An arginine on the face of a β-sheet, next to an exposed patch of leucine, isoleucine and valine, marks the binding site on this target, a ubiquitin-like domain-containing protein from Pseudomonas. The site also takes in two glycine-containing loops and a proline-rich tail. All structures and outcomes described here are computed, and none has been measured.

Target sequence: MIIHIELLLGDKFDLDVESSDLISDVKAKIHEKIKDKTSNSIPRQRLIFAGKGLEDGRSLADYSIKEDSTLTLVLKPLDGPISP

Starting binder sequence: QIRRLRRRAVRYAKEEVGRNYRLLGVRVMPLWELGPGGIESWLLFIVALQDPDRLGVVSVLDLWANVETREVFLAQRREVPASDRELQEFLRSQ

Predicted complex (target, then binder):
């Protein structure tokens, strides 16, 4: 199925995913997709859907993410108290 | 409490880019993270600033502010062309 990834201020792209994919699998796909644009290591990635932060060990199905759903991607600070 | 953290975030952004930069816009988004003491409240500030001598480019900073400690952290800085459509849409919403 196709989902949409939206960064803040303009960057949007699509991913081909399965409902059984873990959030960590989605983050790996995002990394490959945009690695040449920004430093976006998987521990930095924060995915948000319907106001909820998505946990790495859960699946897209666990969050009721379906065809044409839009996820927001934000990046965590490199040097801060927030750990992956 | 949002207004105080907004002022800290803007101050941080100006110190990062330079005090002569003009503030063009701010957007805030709340975030919750699981921390060692439970759920922590964060505000993500998206701050757009511009050097008045370099009007072709806008600096966009993503800042994470901890609601409890009031510490501000830089997550990302981007230099975006002033003609960028999504940037212009963001600025019009201000």
């Amino acid at each position: 199925m196709i989902i949409h990834i939206e960064l803040l201020l303009g960057d949007k792209f699509d991913l081909d995913v399965e409902s059984s994919d873990l959030i960590s699998d989605v983050k790996a796909k995002i990394h490959e997709k945009i690695k040449d644009k920004t430093s976006n290591s998987i521990p930095r990635q924060r995915l948000i859907f319907a106001g909820k932060g998505l946990e790495d060990g859960r699946s897209l199905a666990d969050y009721s993410i379906k065809e044409d759903s839009t996820l927001t991607l934000v990046l965590k600070p490199l040097d801060g108290p927030i750990s992956p | 409490q949002i207004r105080r953290l907004r002022r800290r975030a803007v101050r941080y952004a100006k110190e990062e880019v330079g005090r002569n930069y003009r503030l063009l816009g701010v957007r805030v988004m709340p975030l919750w993270e699981l921390g060692p003491g439970g759920i922590e409240s964060w505000l993500l500030f998206i701050v757009a600033l511009q050097d008045p001598d370099r009007l072709g480019v806008v600096s966009v900073l993503d800042l994470w502010a901890n609601v409890e400690t009031r510490e501000v952290f830089l997550a990302q800085r981007r230099e975006v062309p002033a003609s960028d459509r999504e940037l212009q849409e963001f600025l019009r919403s201000q």

The binder is a 94-residue minibinder with four strands between two helices. Its first strand lies by target R46 and I48, and its middle strands cover target L8, L9 and V74. The fourth strand meets the target's tail, while the second helix rests on the loop at target L9 and G10. Each variant is built on and compared with the current lead, meaning the best design so far.

The combination of M29I, E33R and I46L is predicted to be very harmful. In the starting binder, E33 on the first strand forms a salt bridge with target R46, I46 lies against target L8, and M29 only grazes target I48 and V74. The variant cannot be placed reliably on the target. Setting one arginine opposite another is a plausible cause, though the other mutations may contribute.

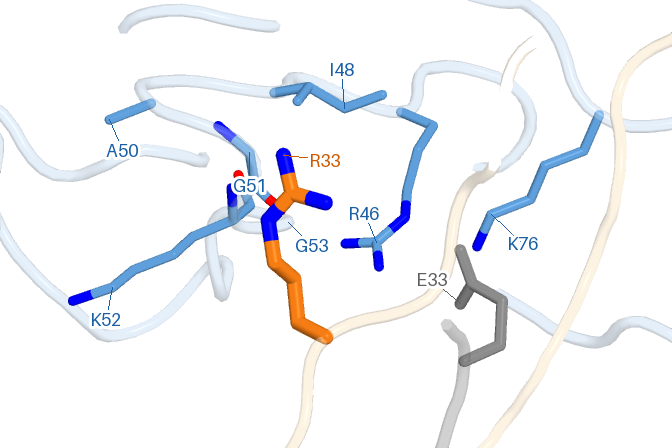
E33R is overlaid on the earlier design's pose near target R46 and I48, with the old side chain gray, the new one orange and target residues blue. Only one of the repeated predictions is pictured each time, with dashes for its possible hydrogen bonds; a bond that most other predictions lack is treated as absent in the text.

E86H, in the second helix, is predicted to be very helpful and gives the new current lead. The glutamate touches only target G10, whereas the histidine spans L9, G10 and D11 and hydrogen bonds to D11. Replacing an acid near that aspartate with a hydrogen bond donor probably suits the loop. Elsewhere, binder M29 reaches target T72, and the backbone of binder W32 pairs with those of target G51 and G53.

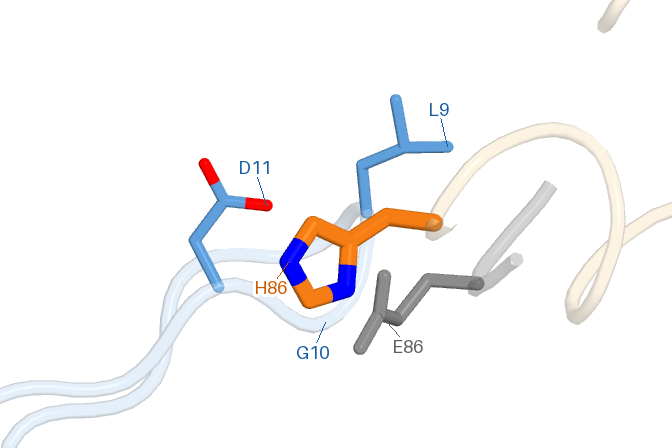
E86H is shown with target L9, G10 and D11.

On the first strand, L31F is predicted to be very helpful, and it is carried forward. The phenylalanine keeps the leucine's contact with target I48 and extends to G51, where the lack of a side chain may leave room for a flat ring. Binder Y12 also settles against I82, S83 and P84 of the target's tail.

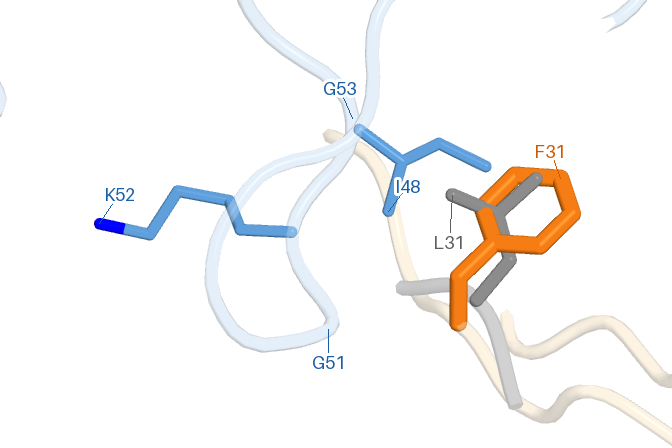
L31F appears beside target I48, G51, K52 and G53.

E15R, in the first helix, is predicted to be harmless, with no clear gain, so the current lead stands. The glutamate has no lasting partner on the target, while the arginine hydrogen bonds to the backbone of target S83 and P84. Binder Y12 loses its contact with S83, which may offset the new bonds.

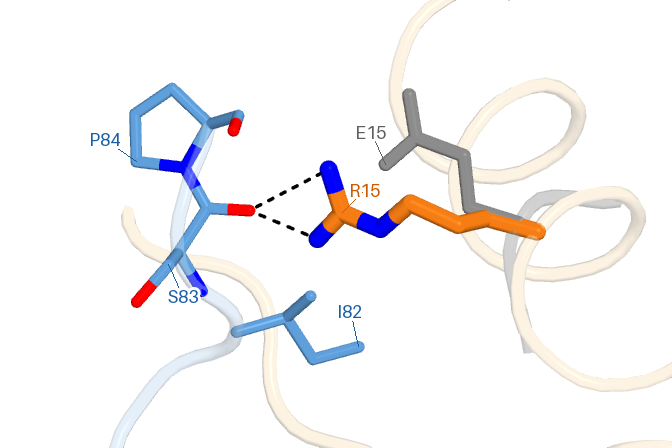
E15R is drawn with target I82, S83 and P84.

Together, F31T, D62V and W64I are predicted to be severely harmful. In the current lead, F31 covers target I48 and G51, and D62 on the third strand touches target L8. Nearby, binder W64 lies across target R46 and V74 through P77, hydrogen bonding to the backbone of L75. No dependable complex emerges for the variant. Losing both aromatic rings probably strips much of the buried surface, but the blame cannot be divided.

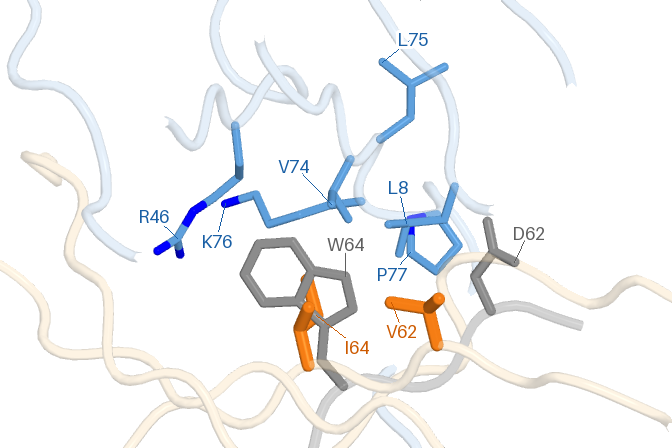
W64I and D62V are shown among target L8, R46 and V74 through P77.

The second-strand mutation L44I is predicted to be neutral and is not adopted here. Leucine touches target L8 and V74, and isoleucine touches only V74. Binder V72 also loses its packing against target I82. Either aliphatic shape seems adequate over this hydrophobic patch.

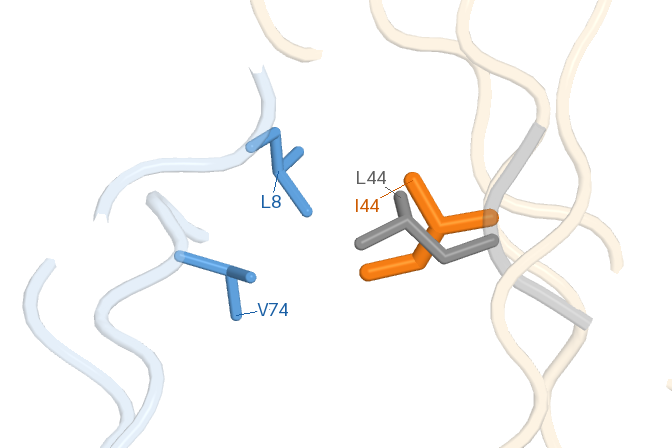
L44I appears with target L8 and V74.

A variant carrying R27V, A75K and R78K is predicted to be very harmful. In the current lead, R27 on the first strand hydrogen bonds to the backbone of target L8. On the fourth strand, A75 sits against target P77 and bonds through its backbone to target R44, while R78 leans on target L9. The variant has no trustworthy modelled position. A lysine may be too bulky for the alanine's place, and would bring positive charge near R44, but that mutation is not tested alone.

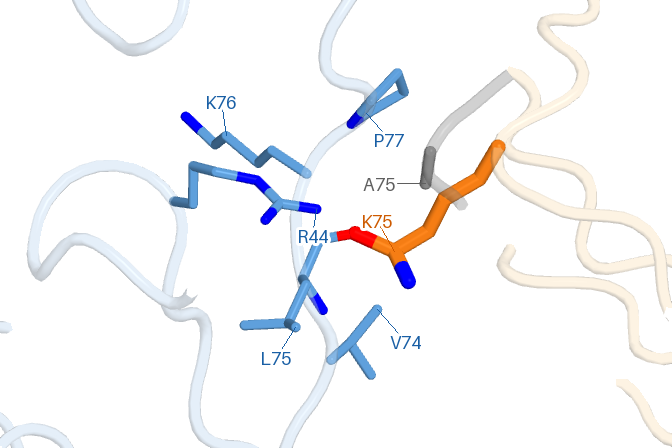
A75K is drawn near target R44 and V74 through P77.

F73L, on the fourth strand, is predicted to be harmful. The phenylalanine lies along target P77, G80 and P81, but the leucine reaches only P77, and binder Y12 loses its contacts with target I82 through P84. Aromatic rings stack well on prolines, so this one may help hold the tail against the binder. The current lead keeps F73.

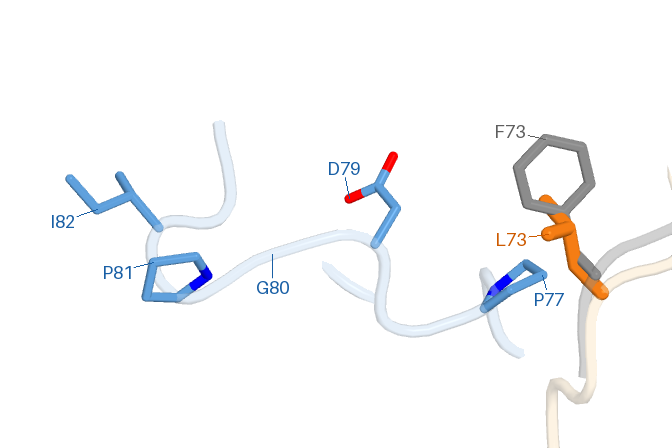
F73L is shown with target P77, G80, P81 and I82.

Combining W32S, L34E and R78W is predicted to be harmful. On the first strand, serine preserves the backbone pairing with target G51 and G53 but gives up the tryptophan's contact with K52. Binder L34, which rests on target E55, becomes an acid beside an acid. Binder position 78 touches target L9 either way, and binder M29 loses target L8. Charge repulsion is a likely cost, although this variant does not isolate it.

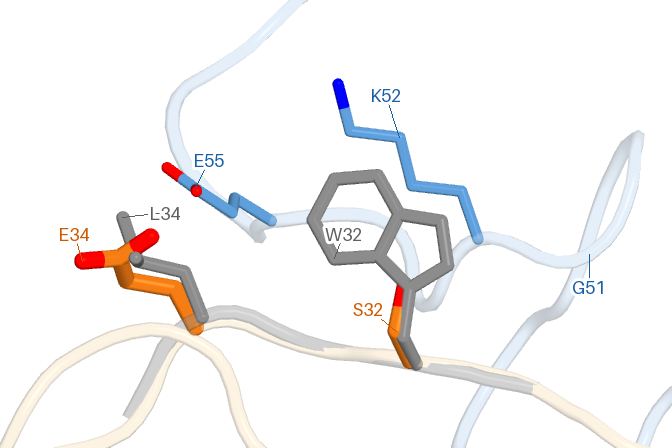
W32S and L34E appear beside target G51, K52 and E55.

In the second helix, F90D is predicted to be harmful. The phenylalanine presses against target L9, which the aspartate hardly reaches. A short, charged side chain is presumably poor cover for an exposed leucine, and F90 stays.

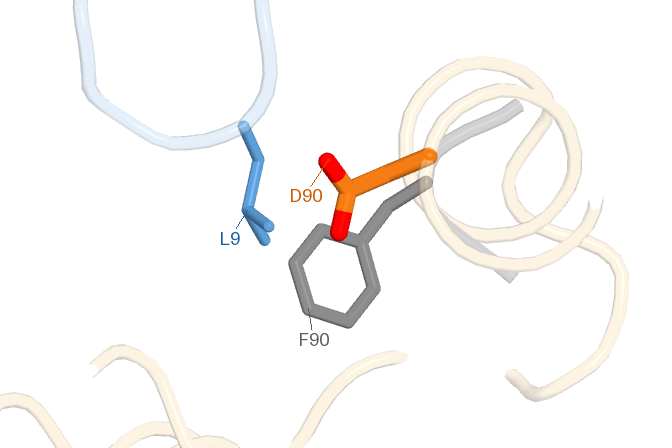
F90D is drawn next to target L9.

Y12D, I46T and H86N are predicted to be harmless as a set, leaving the current lead in place. The aspartate keeps target I82, loses P84 and hydrogen bonds to S83, which also gains bonds from binder R11 and the V72 backbone, though V72 stops packing on I82. The threonine all but loses target L8. The asparagine gives up target G10 but touches L9 and bonds to D11. New polar contacts may balance the lost packing.

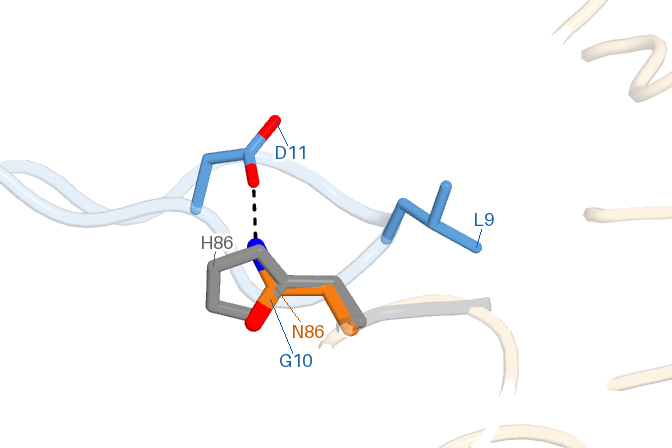
H86N is shown against target L9, G10 and D11.

The first-helix mutation Y12H is predicted to be neutral and is not kept. Tyrosine spans target I82 through P84, while histidine touches only I82. Binder R27 loses its bond to the target L8 backbone, and binder V72 its packing on I82. These contacts apparently count for little.

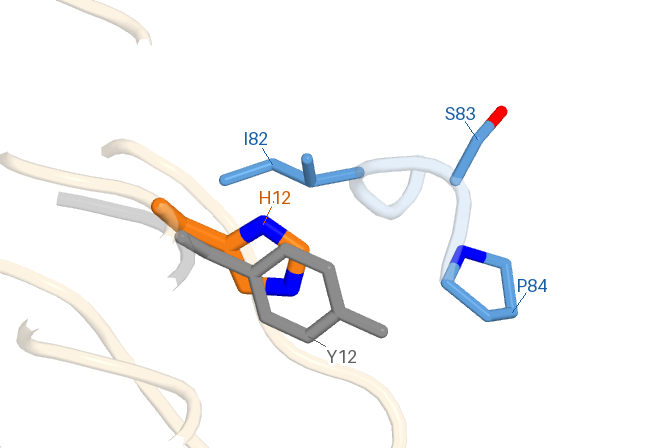
Y12H appears with target I82, S83 and P84.

Made together, E15R, L44I and E89R are predicted to be helpful, and this variant becomes the current lead. R15 gains a hydrogen bond to the backbone of target S83, and I44 keeps target V74 while leaving L8. Position 89, in the second helix, has no persistent target contact before or after. Binder Y12 loses S83, and binder R27 and W64 lose their bonds to the target backbone. The contacts do not explain the gain. E15R and L44I are each neutral alone, so it may come from E89R or from the combination.

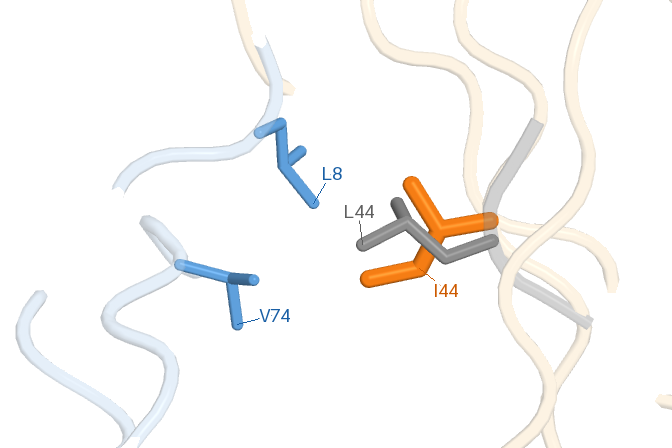
L44I is drawn beside target L8 and V74.

W32T is predicted to be harmless, though it does not displace the current lead. Threonine drops the contact with target K52 and retains the backbone hydrogen bonds to G51 and G53. This first-strand position seems to work mainly through its backbone, which hints that W32S is not the main fault in the earlier variant containing it.

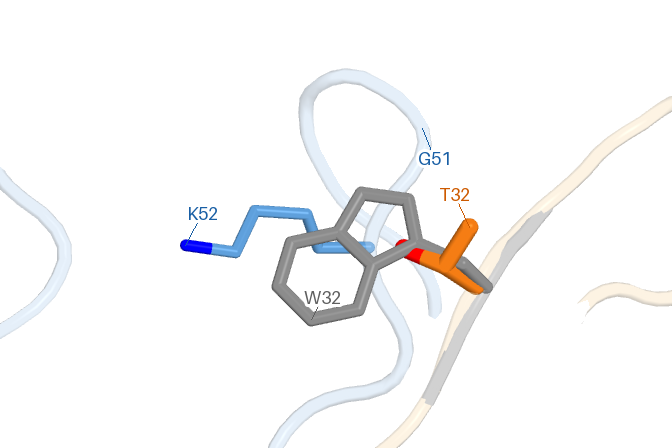
W32T is shown near target G51 and K52.

On the fourth strand, E71D is predicted to be neutral and is left out. Both acids touch target P81, so the extra length of glutamate appears unnecessary.

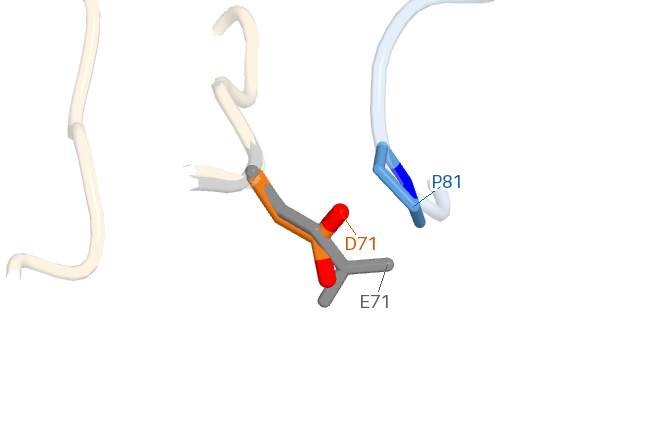
E71D appears next to target P81.

By itself, Y12D is predicted to be harmless, and the current lead is unchanged. The tyrosine's packing on target I82 and P84 gives way to a hydrogen bond with S83. That serine also gains bonds from binder R8 and the V72 backbone, while losing the one from binder R15. The end of the tail seems to accept either polar or aromatic partners.

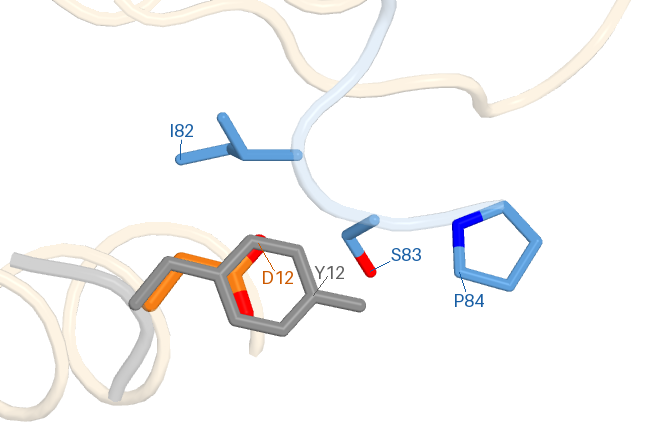
Y12D is drawn with target I82, S83 and P84.

Q76T, on the fourth strand, is predicted to be neutral and is not carried forward. Threonine, a good strand former, sits against target L75, which the glutamine only brushes. The added contact is apparently too minor to matter.

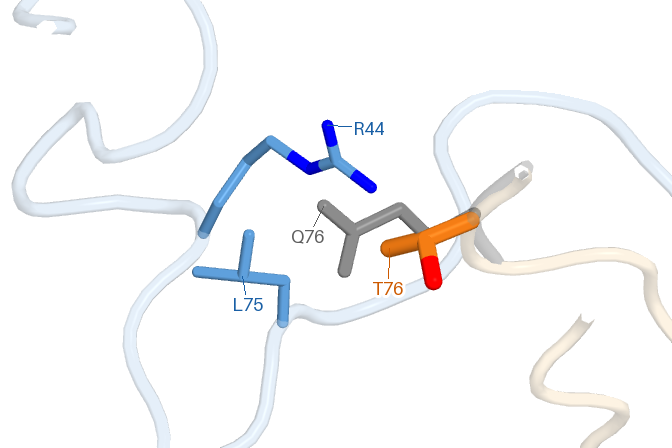
Q76T is shown with target R44 and L75.

L74M, on the same strand, is predicted to be harmless but no improvement. Leucine skims target P77 and I82, whereas the longer, more flexible methionine makes fuller contact with I82. The current lead retains leucine.

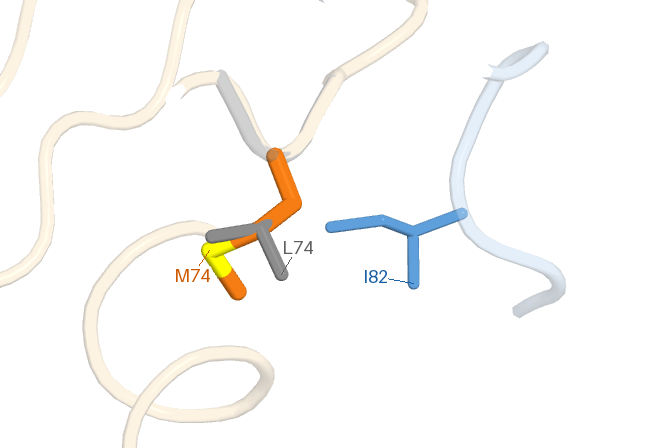
L74M appears beside target I82.

On its own, H86N is predicted to be neutral, so histidine stays. Both residues touch target L9, G10 and D11, and asparagine makes a hydrogen bond to D11 that the histidine no longer shows in the current lead. This suggests that the loop prefers an uncharged polar partner to glutamate and does not require a ring.

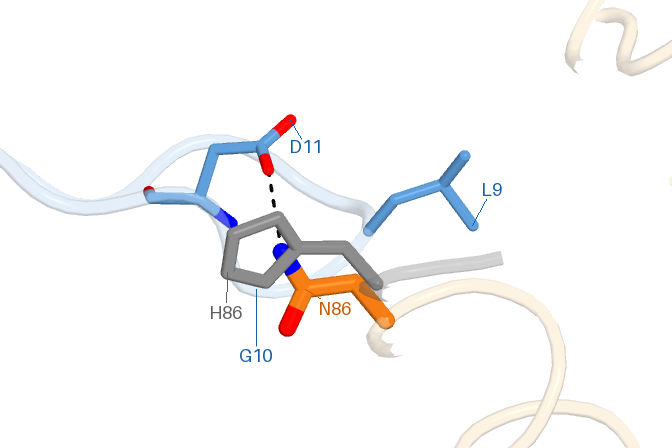
H86N is drawn alongside target L9, G10 and D11.

The best design overall carries E15R, L31F, L44I, E86H and E89R. It is predicted to be far better than the starting binder, and its interface is modelled with confidence.

Final binder sequence: QIRRLRRRAVRYAKREVGRNYRLLGVRVMPFWELGPGGIESWLIFIVALQDPDRLGVVSVLDLWANVETREVFLAQRREVPASDRHLQRFLRSQ

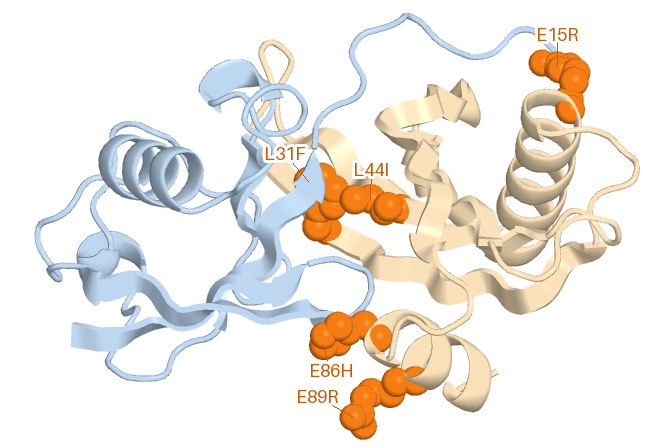
The whole final complex is shown with the target pale blue, the binder pale orange and the side chains that differ from the start as orange spheres.

The predictions favor a binder that lays aromatic side chains across this target: F31 over target I48 and G51, F73 along target P77 through P81, and F90 on target L9. Binder W64, spanning target R46 and V74 through P77, and binder E33, paired with R46, also look central, although each is changed only alongside other mutations. Binder position 86 does best with histidine or asparagine facing target D11, and position 44 takes leucine or isoleucine over target V74. Position 32 appears mainly to need its backbone paired with target G51 and G53, while binder positions 12, 71, 74 and 76 tolerate the substitutions tried. Arginines at 15 and 89 are favored as a set with I44.

The predictions argue against shrinking binder F73 or replacing F90 with an acid. More tentatively, they disfavor a bulky residue in place of binder A75 and like charges opposite target R46, E55 or D11.